The target is the bacterial chromosome partitioning protein ParB.

Target sequence: MRQQYHFRKQEGDVFIWDVNRLLDQYQYLPQRAWRLSEISEIDENYWFELGGAQPSCRAISEHAKLINEADLTYPILLCSEGKIIDGMHRVCKALMRGDTHIQVKQIPDKLAPHFINIEAQDLAYD

Starting minibinder sequence: SLADDLRRFRSSDEFDAAMERGEAEYGDSPEGRKLLKRIRNMYEHLRDKGMIQQFKDAAPKLLR

Here is the predicted structure of the unmutated complex.
């Protein structure tokens, strides 16, 4: 399974979770339909806050390409608070299709970060 | 150099072109091929998170 990380900015820190460790810990998460209207991060900047990039026409076009390529047969992953760990391009694709629901797996527990402020070159991606 | 290309690319197409050129520089050894695979995995993940600048800051450091 490919290494994936979830990143959140917390008061000047970057909190990091190893997604593969989360999925291993919660091996049997049920998949369920989730109302798109209940996914609050749709109305947030998401990519443009996490990475700090400006929403230039080029950046928007690159995300549009990823939205077009997204595969809705894979459920998105939410944290216990309903925030998106993985699948924002899939959420955007579902919105553009006019869907009311999307398939979700939700991590049931609020977990402390596995790392804080580790640079990407120091994380495992093998 | 691949490191310079990884700092400067502006699109996914330019990234792909940089990695193709980087095969000439790194692709002849198992260590180089593993490094290229790590860089591509890192790119795809950070791109999906909107963290391209973090990728550009990090990946060239692996090539020193």
């Amino acid at each position: 399974m490919r290494q994936q990380y979830h990143f959140r900015k917390q008061e000047g820190d970057v909190f990091i979770w190893d997604v593969n460790r989360l999925l291993d810990q919660y091996q049997y998460l049920p998949q369920r339909a989730w109302r798109l209207s209940e996914i609050s991060e749709i109305d947030e900047n998401y990519w443009f806050e996490l990475g700090g990039a400006q929403p230039s026409c080029r950046a928007i076009s690159e995300h549009a390409k990823l939205i077009n390529e997204a595969d809705l047969t894979y459920p998105i992953l939410l944290c216990s608070e309903g925030k998106i760990i993985d699948g924002m391009h899939r959420v955007c694709k579902a919105l553009m299709r006019g869907d009311t629901h999307i398939q979700v797996k939700q991590i049931p527990d609020k977990l402390a970060p596995h790392f804080i402020n580790i640079e990407a070159q120091d994380l495992a991606y093998d | 150099s691949l490191a310079d290309d990884l700092r400067r690319f502006r699109s996914s197409d330019e990234f792909d072109a940089a990695m193709e050129r980087g095969e000439a520089e790194y692709g002849d050894s198992p260590e180089g091929r593993k490094l290229l695979k790590r860089i591509r995995n890192m790119y795809e993940h950070l791109r999906d998170k909107g963290m391209i600048q973090q990728f550009k800051d990090a990946a060239p450091k692996l090539l020193r």

All structures and outcomes described here are predicted by a structural model and have not been verified by measurement.

The first variant combines Arg10Glu, in a binder loop, with Arg38Val, in helix 3, and is strongly disfavored by the calculation. In the starting design, Arg10 lies against target Arg58 despite their like charges, while Arg38 hydrogen-bonds to the backbone of target Gln121 and Leu123 and rests on Tyr125. Valine cannot make such bonds, but the variant has no reliable pose and neither substitution can be singled out. The starting design remains the template.

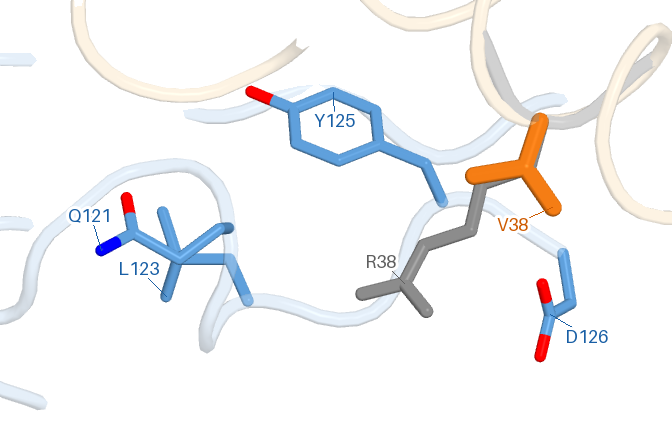
Arg38Val is laid onto the starting pose near target Gln121, Leu123 and Tyr125, with the old side chain in gray, the new one in orange and target residues in blue. Dashes in these pictures mark polar contacts in a single prediction; the discussion ignores those that don't recur across predictions.

Leu62Pro, in helix 4, leaves predicted binding essentially unchanged and is not retained. Proline gives up the leucine's contact with target Gln121. Binder Arg38 loses its bonds to the target backbone and Leu46 leaves target Phe7, while Glu44 gains contact with target Arg2. These losses appear to be either tolerable or offset.

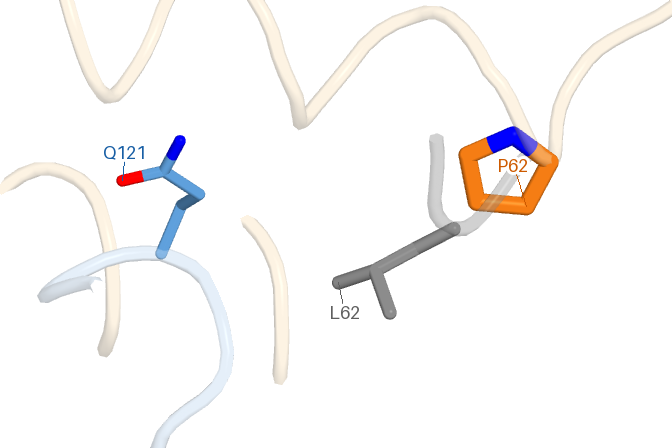
Leu62Pro is shown beside target Gln121.

Lys34Glu and His45Tyr, both in helix 3, are together predicted to impair binding severely. Lys34 only grazes target Asp126, whereas His45 fits among target Gln4, Tyr5 and Tyr125 and hydrogen-bonds to the Tyr5 backbone. The larger tyrosine may crowd this site, although the variant cannot be placed with enough confidence to tell.

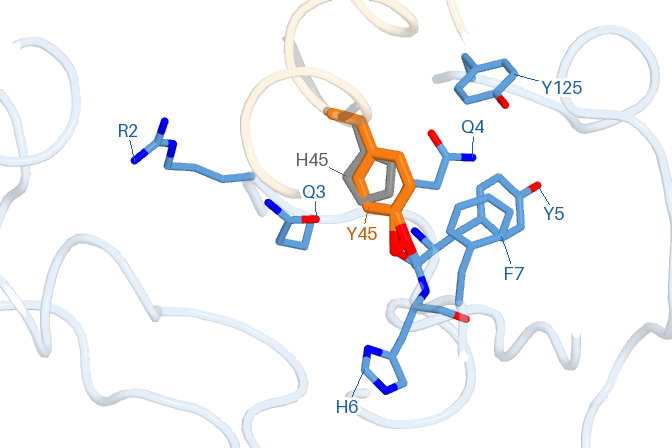
His45Tyr is shown with target Gln4, Tyr5 and Tyr125.

For Arg38Glu alone, the predicted effect is negative. Glutamate cannot donate the arginine's hydrogen bonds to the target backbone and scarcely reaches target Tyr125 and Asp126; binder Leu62 also loses contact with target Gln121. A negative charge probably suits this acidic end of the target poorly.

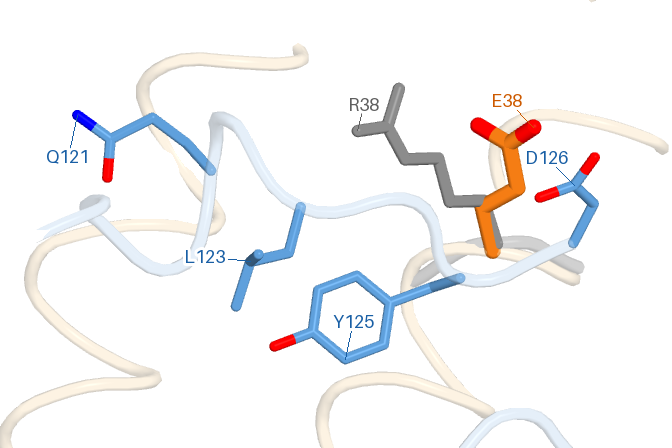
Arg38Glu is shown with target Gln121, Leu123, Tyr125 and Asp126.

Pro60Leu is predicted to improve binding greatly, and this variant becomes the template. Neither residue makes a persistent contact with the target, so contacts do not explain the gain. Proline lacks the amide hydrogen used in helical hydrogen bonding, and replacing it may steady helix 4, which presents binder Ala58, Lys61 and Leu62 to target Gln121.

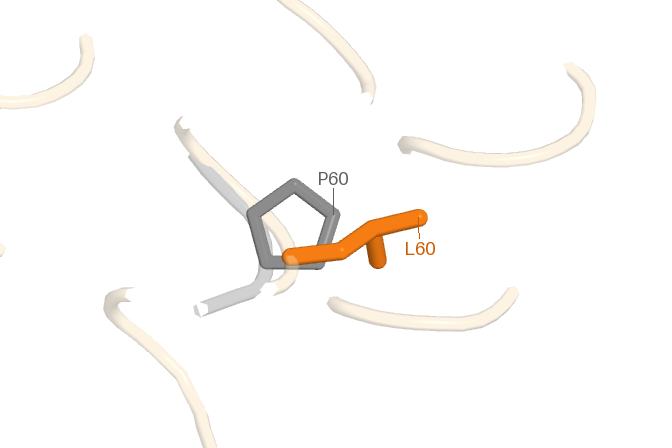
Pro60Leu is shown with no target residue close enough to draw.

The calculation strongly disfavors Ser12Asp, in helix 2. Serine hydrogen-bonds to target Glu62 and Lys65, and its backbone also bonds to Glu62. Aspartate instead forms a salt bridge with Lys65, while binder Asp13 loses its own and nearby contacts shift. The new carboxylate plausibly competes with Asp13 and is repelled by target Glu62.

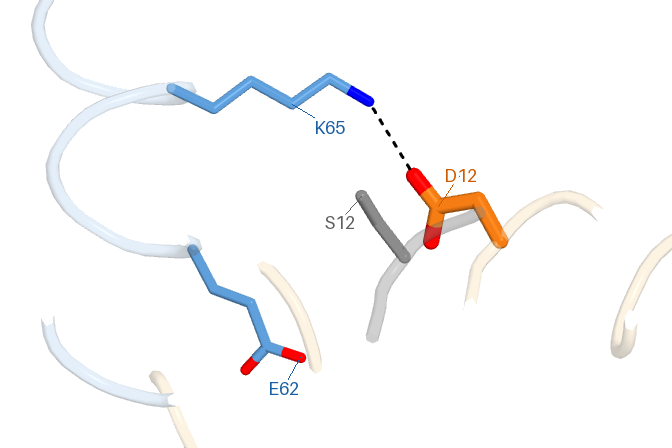
Ser12Asp is shown with target Glu62 and Lys65.

With Arg38Lys and Lys49Gln in helix 3, predicted binding is reduced. Lys38 keeps the backbone bond to target Gln121 but not to Leu123. Residue 49 leaves target Leu50 and the Ile85 backbone to lie against His6 and Phe7, bonding to the Phe7 backbone. The cost cannot be assigned to either substitution.

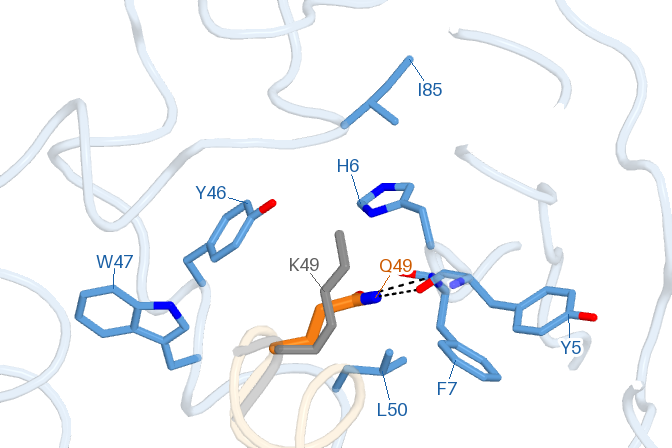
Lys49Gln is shown among target His6, Phe7, Leu50 and Ile85.

Glu44Leu, His45Asp and Lys49Gln, all in helix 3, are jointly predicted to stabilize the complex and enter the template. Leu44 packs against target Arg2, which the glutamate only brushed. Asp45 preserves the histidine's bond to the target Tyr5 backbone and adds a hydrogen bond to Tyr125. Gln49 trades target Leu50 and Ile85 for the backbone of Tyr5 and Phe7. An amide, both donor and acceptor, suits such a strand edge, but Lys49Gln also appears in the preceding disfavored variant, so the gain belongs to the combination.

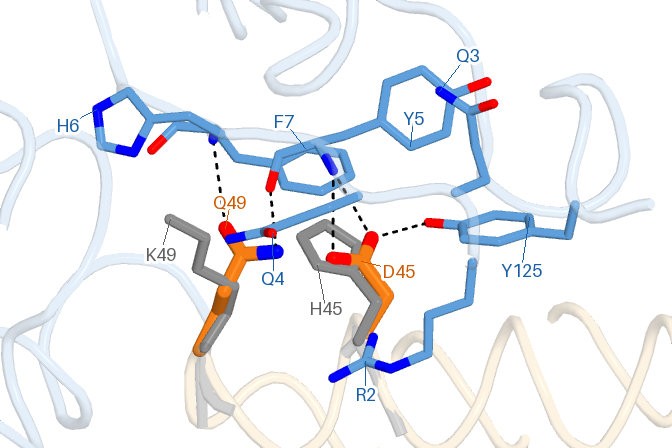
His45Asp and Lys49Gln are shown with target Gln4, Tyr5, Phe7 and Tyr125.

Met42Phe, Leu44Tyr and Arg47Tyr, in the same helix, have a strongly negative predicted effect. Phe42 adds target Gln121 to the methionine's contacts with Ala120 and Tyr125, and Tyr44 stays on target Arg2, but Tyr47 loses the arginine's packing against target Leu66. Binder Ile52 gains contacts, while Ser12 and Asp13 both release target Lys65. The added rings may shift the binder away from that polar site.

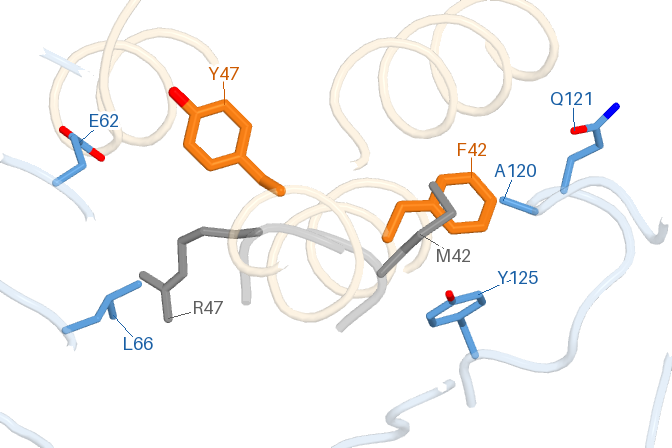
Met42Phe and Arg47Tyr are shown with target Glu62, Leu66, Ala120 and Tyr125.

A variant carrying Asn41Val, Leu46Phe and Asp48Glu in helix 3 is disfavored by the calculation. Val41 still touches target Tyr125 but lacks the asparagine's bond to its backbone. Phe46 extends beyond target Phe7 to Ala120 and Tyr125, perhaps displacing binder Met42, which loses its Ala120 contact. Glu48 retains the aspartate's salt bridge with target Arg2.

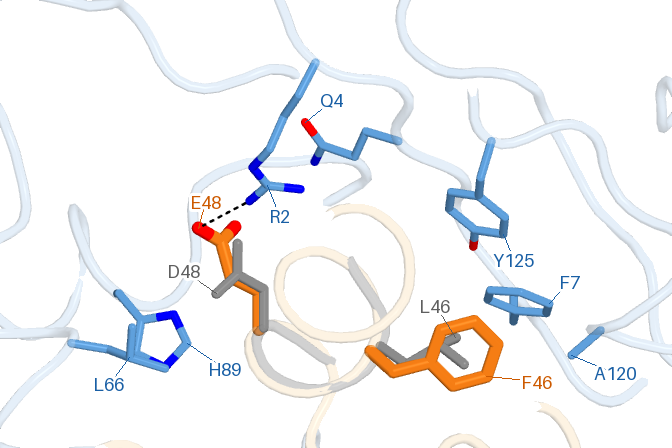
Asp48Glu and Leu46Phe are shown with target Arg2, Phe7, Ala120 and Tyr125.

Predicted binding falls sharply when the loop substitution Ser11Gln is paired with Leu46Tyr. Gln11 rests on target Glu62, which serine hardly reached, and hydrogen-bonds to Arg58. Tyr46 spreads from target Phe7 onto Ala120 and Tyr125. These additions may be outweighed by the loss, once again, of the salt bridge between binder Asp13 and target Lys65.

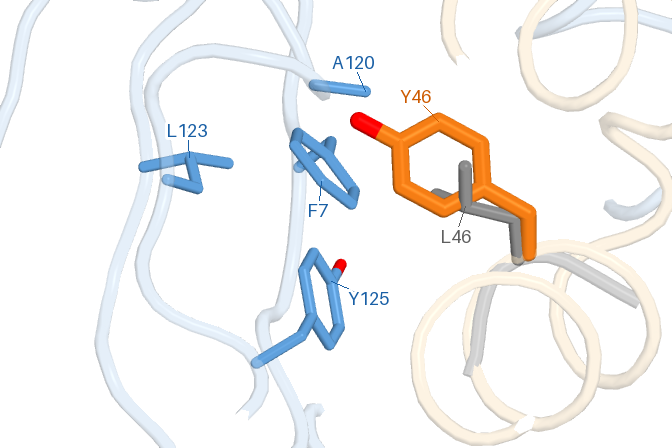
Leu46Tyr is shown with target Phe7, Ala120, Leu123 and Tyr125.

Together, Arg10Leu, Met42Leu and Asp45Asn are predicted to destabilize the complex severely. The model finds no dependable arrangement for this variant, so its contacts are unknown. The replaced residues engage target Arg58, Ala120, Tyr125 and the Tyr5 backbone, and a disturbance at any of these sites could contribute.

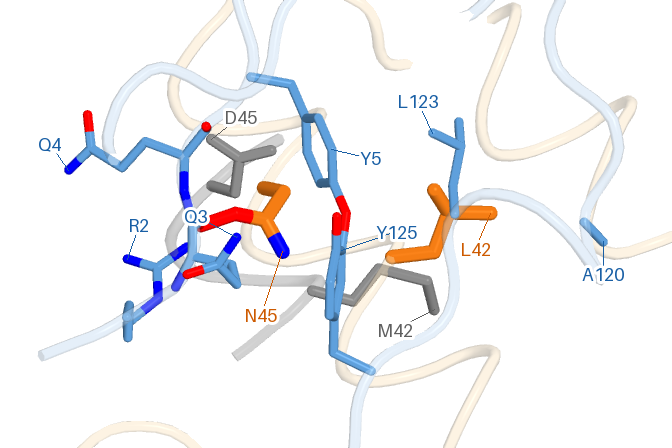
Asp45Asn and Met42Leu are shown with target Gln4, Tyr5, Ala120 and Tyr125.

The combination of Arg10Met, Leu44Phe and Gln54Lys is predicted to impair binding. Met10 maintains contact with target Arg58 without the like charge, and Phe44 remains on target Arg2. In helix 4, Lys54 loses the glutamine's packing and backbone hydrogen bond at target Gly51, a possible but unisolated cause.

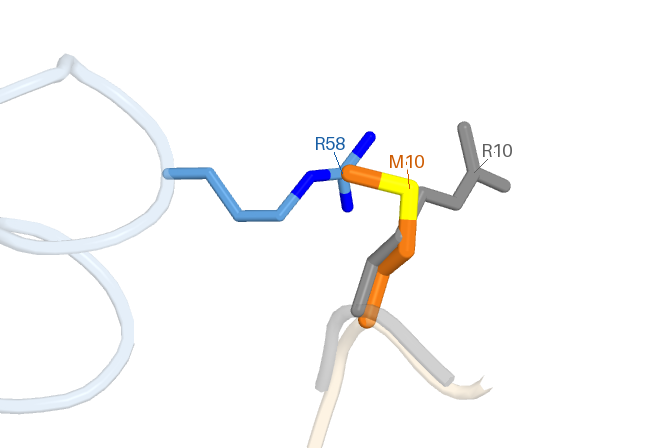
Arg10Met is shown beside target Arg58.

Predicted binding is about the same with Asn41Arg, Asp48Tyr and Gln54Thr, and the template is kept. Residue 41 moves its hydrogen bond from the backbone of target Tyr125 to that of Asp126. Tyr48 exchanges the salt bridge with target Arg2 for packing against Arg2, Leu66 and His89, while Thr54 only skims target Gly51 and Ala120. The new contacts may compensate for these losses and for others at binder Arg38, Leu44 and Gln49.

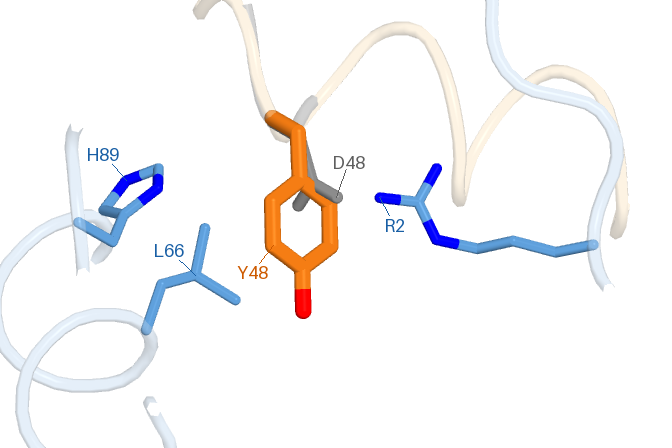
Asp48Tyr is shown with target Arg2, Leu66 and His89.

The predicted effect of Ile39Leu, in helix 3, is neutral, and it is not carried forward. Neither side chain steadily touches the target, and their similar size and hydrophobicity probably leave the binder little altered.

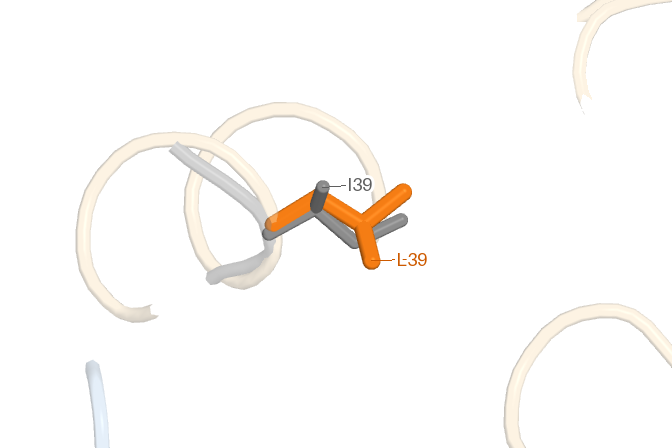
Ile39Leu is shown without target residues, as none lies near enough.

Arg10Pro is disfavored by the calculation. Proline still contacts target Arg58 and removes the like charge, but hydrogen bonds from binder Asp48 to target Trp47 and from binder Gln49 to target Phe7 disappear. A more constrained loop may change how helix 3 sits.

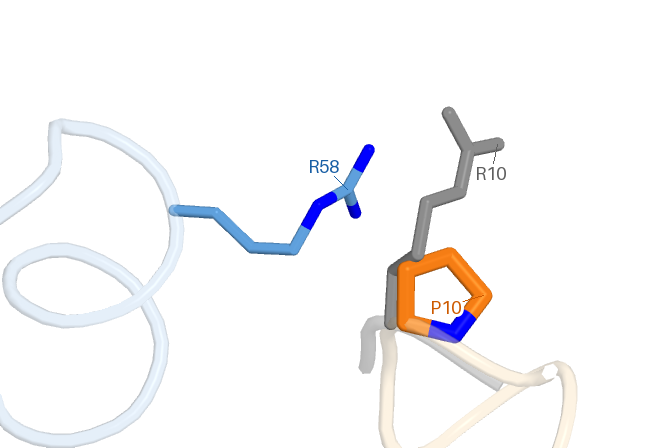
Arg10Pro is shown beside target Arg58.

Arg38Lys with Gln53Ile is favored by the calculation, and both join the template. In helix 4, Ile53 makes a nonpolar contact with target Ala53, where glutamine had no steady partner. Lys38 gives up packing on target Tyr125 but this time bonds to the backbone of both Gln121 and Leu123. Binder Lys37 gains a bond to the target Asp126 backbone, although binder Asp57 approaches the like-charged target Glu119. The new packing may help, but neither substitution is tested alone.

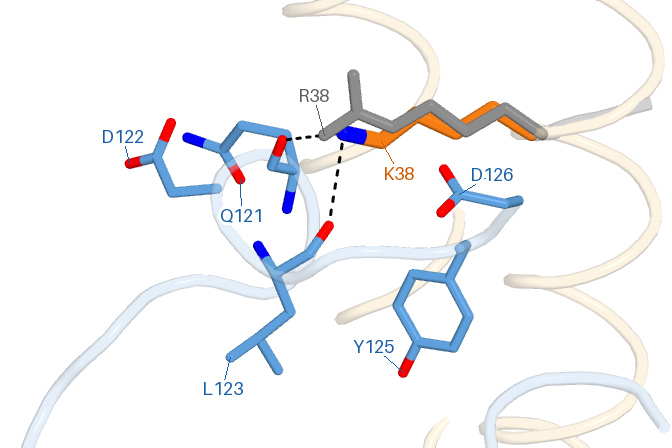
Arg38Lys is shown with target Gln121, Leu123, Tyr125 and Asp126.

Leu62Lys reduces predicted binding. Lys62 keeps the leucine's contact with target Gln121 and bonds to its backbone, while binder Lys38 loses its bonds there and at target Leu123, suggesting that the lysines compete. Leu62Pro tolerates a similar loss, so the added charge, or the lost bond between binder Asp48 and target Trp47, may also matter.

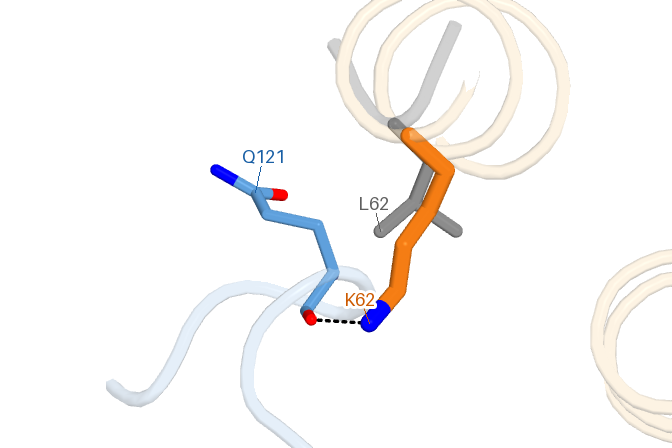
Leu62Lys is shown beside target Gln121.

The best design carries Arg38Lys, Glu44Leu, His45Asp, Lys49Gln, Gln53Ile and Pro60Leu. Its interface is modelled with confidence, and its predicted binding is greatly improved over the start.

Final sequence: SLADDLRRFRSSDEFDAAMERGEAEYGDSPEGRKLLKKIRNMYLDLRDQGMIIQFKDAALKLLR

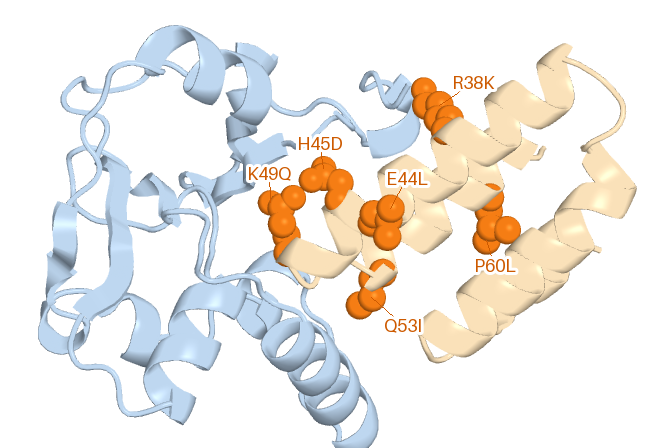
The final complex is shown with the target in pale blue, the binder in pale orange and side chains that differ from the start as orange spheres.

The predictions favor a binder whose helix 3 bridges the two ends of the target chain. Asp45 and Gln49 supply compact polar groups for the target backbone at Tyr5 and Phe7, and a long, positive donor at position 38 reaches target Gln121 and Leu123. Nonaromatic hydrophobic side chains at binder positions 42, 44, 46, 51 and 53 provide the surrounding packing. In helix 2, the calculation prefers a small, neutral Ser12 beside target Glu62 and an acidic Asp13 paired with target Lys65; every variant seen to lose that salt bridge is strongly disfavored. Leucine in place of proline at position 60 gives the largest predicted gain, without a steady target contact.

The predictions argue against acidic residues at binder positions 12 and 38, proline at 10 and lysine at 62. No variant that replaces Arg10 is favored, despite its apparent charge conflict. Aromatic substitutions at 42 and 44 through 47 also occur only in disfavored variants, though always alongside other changes, so the case against them is less certain.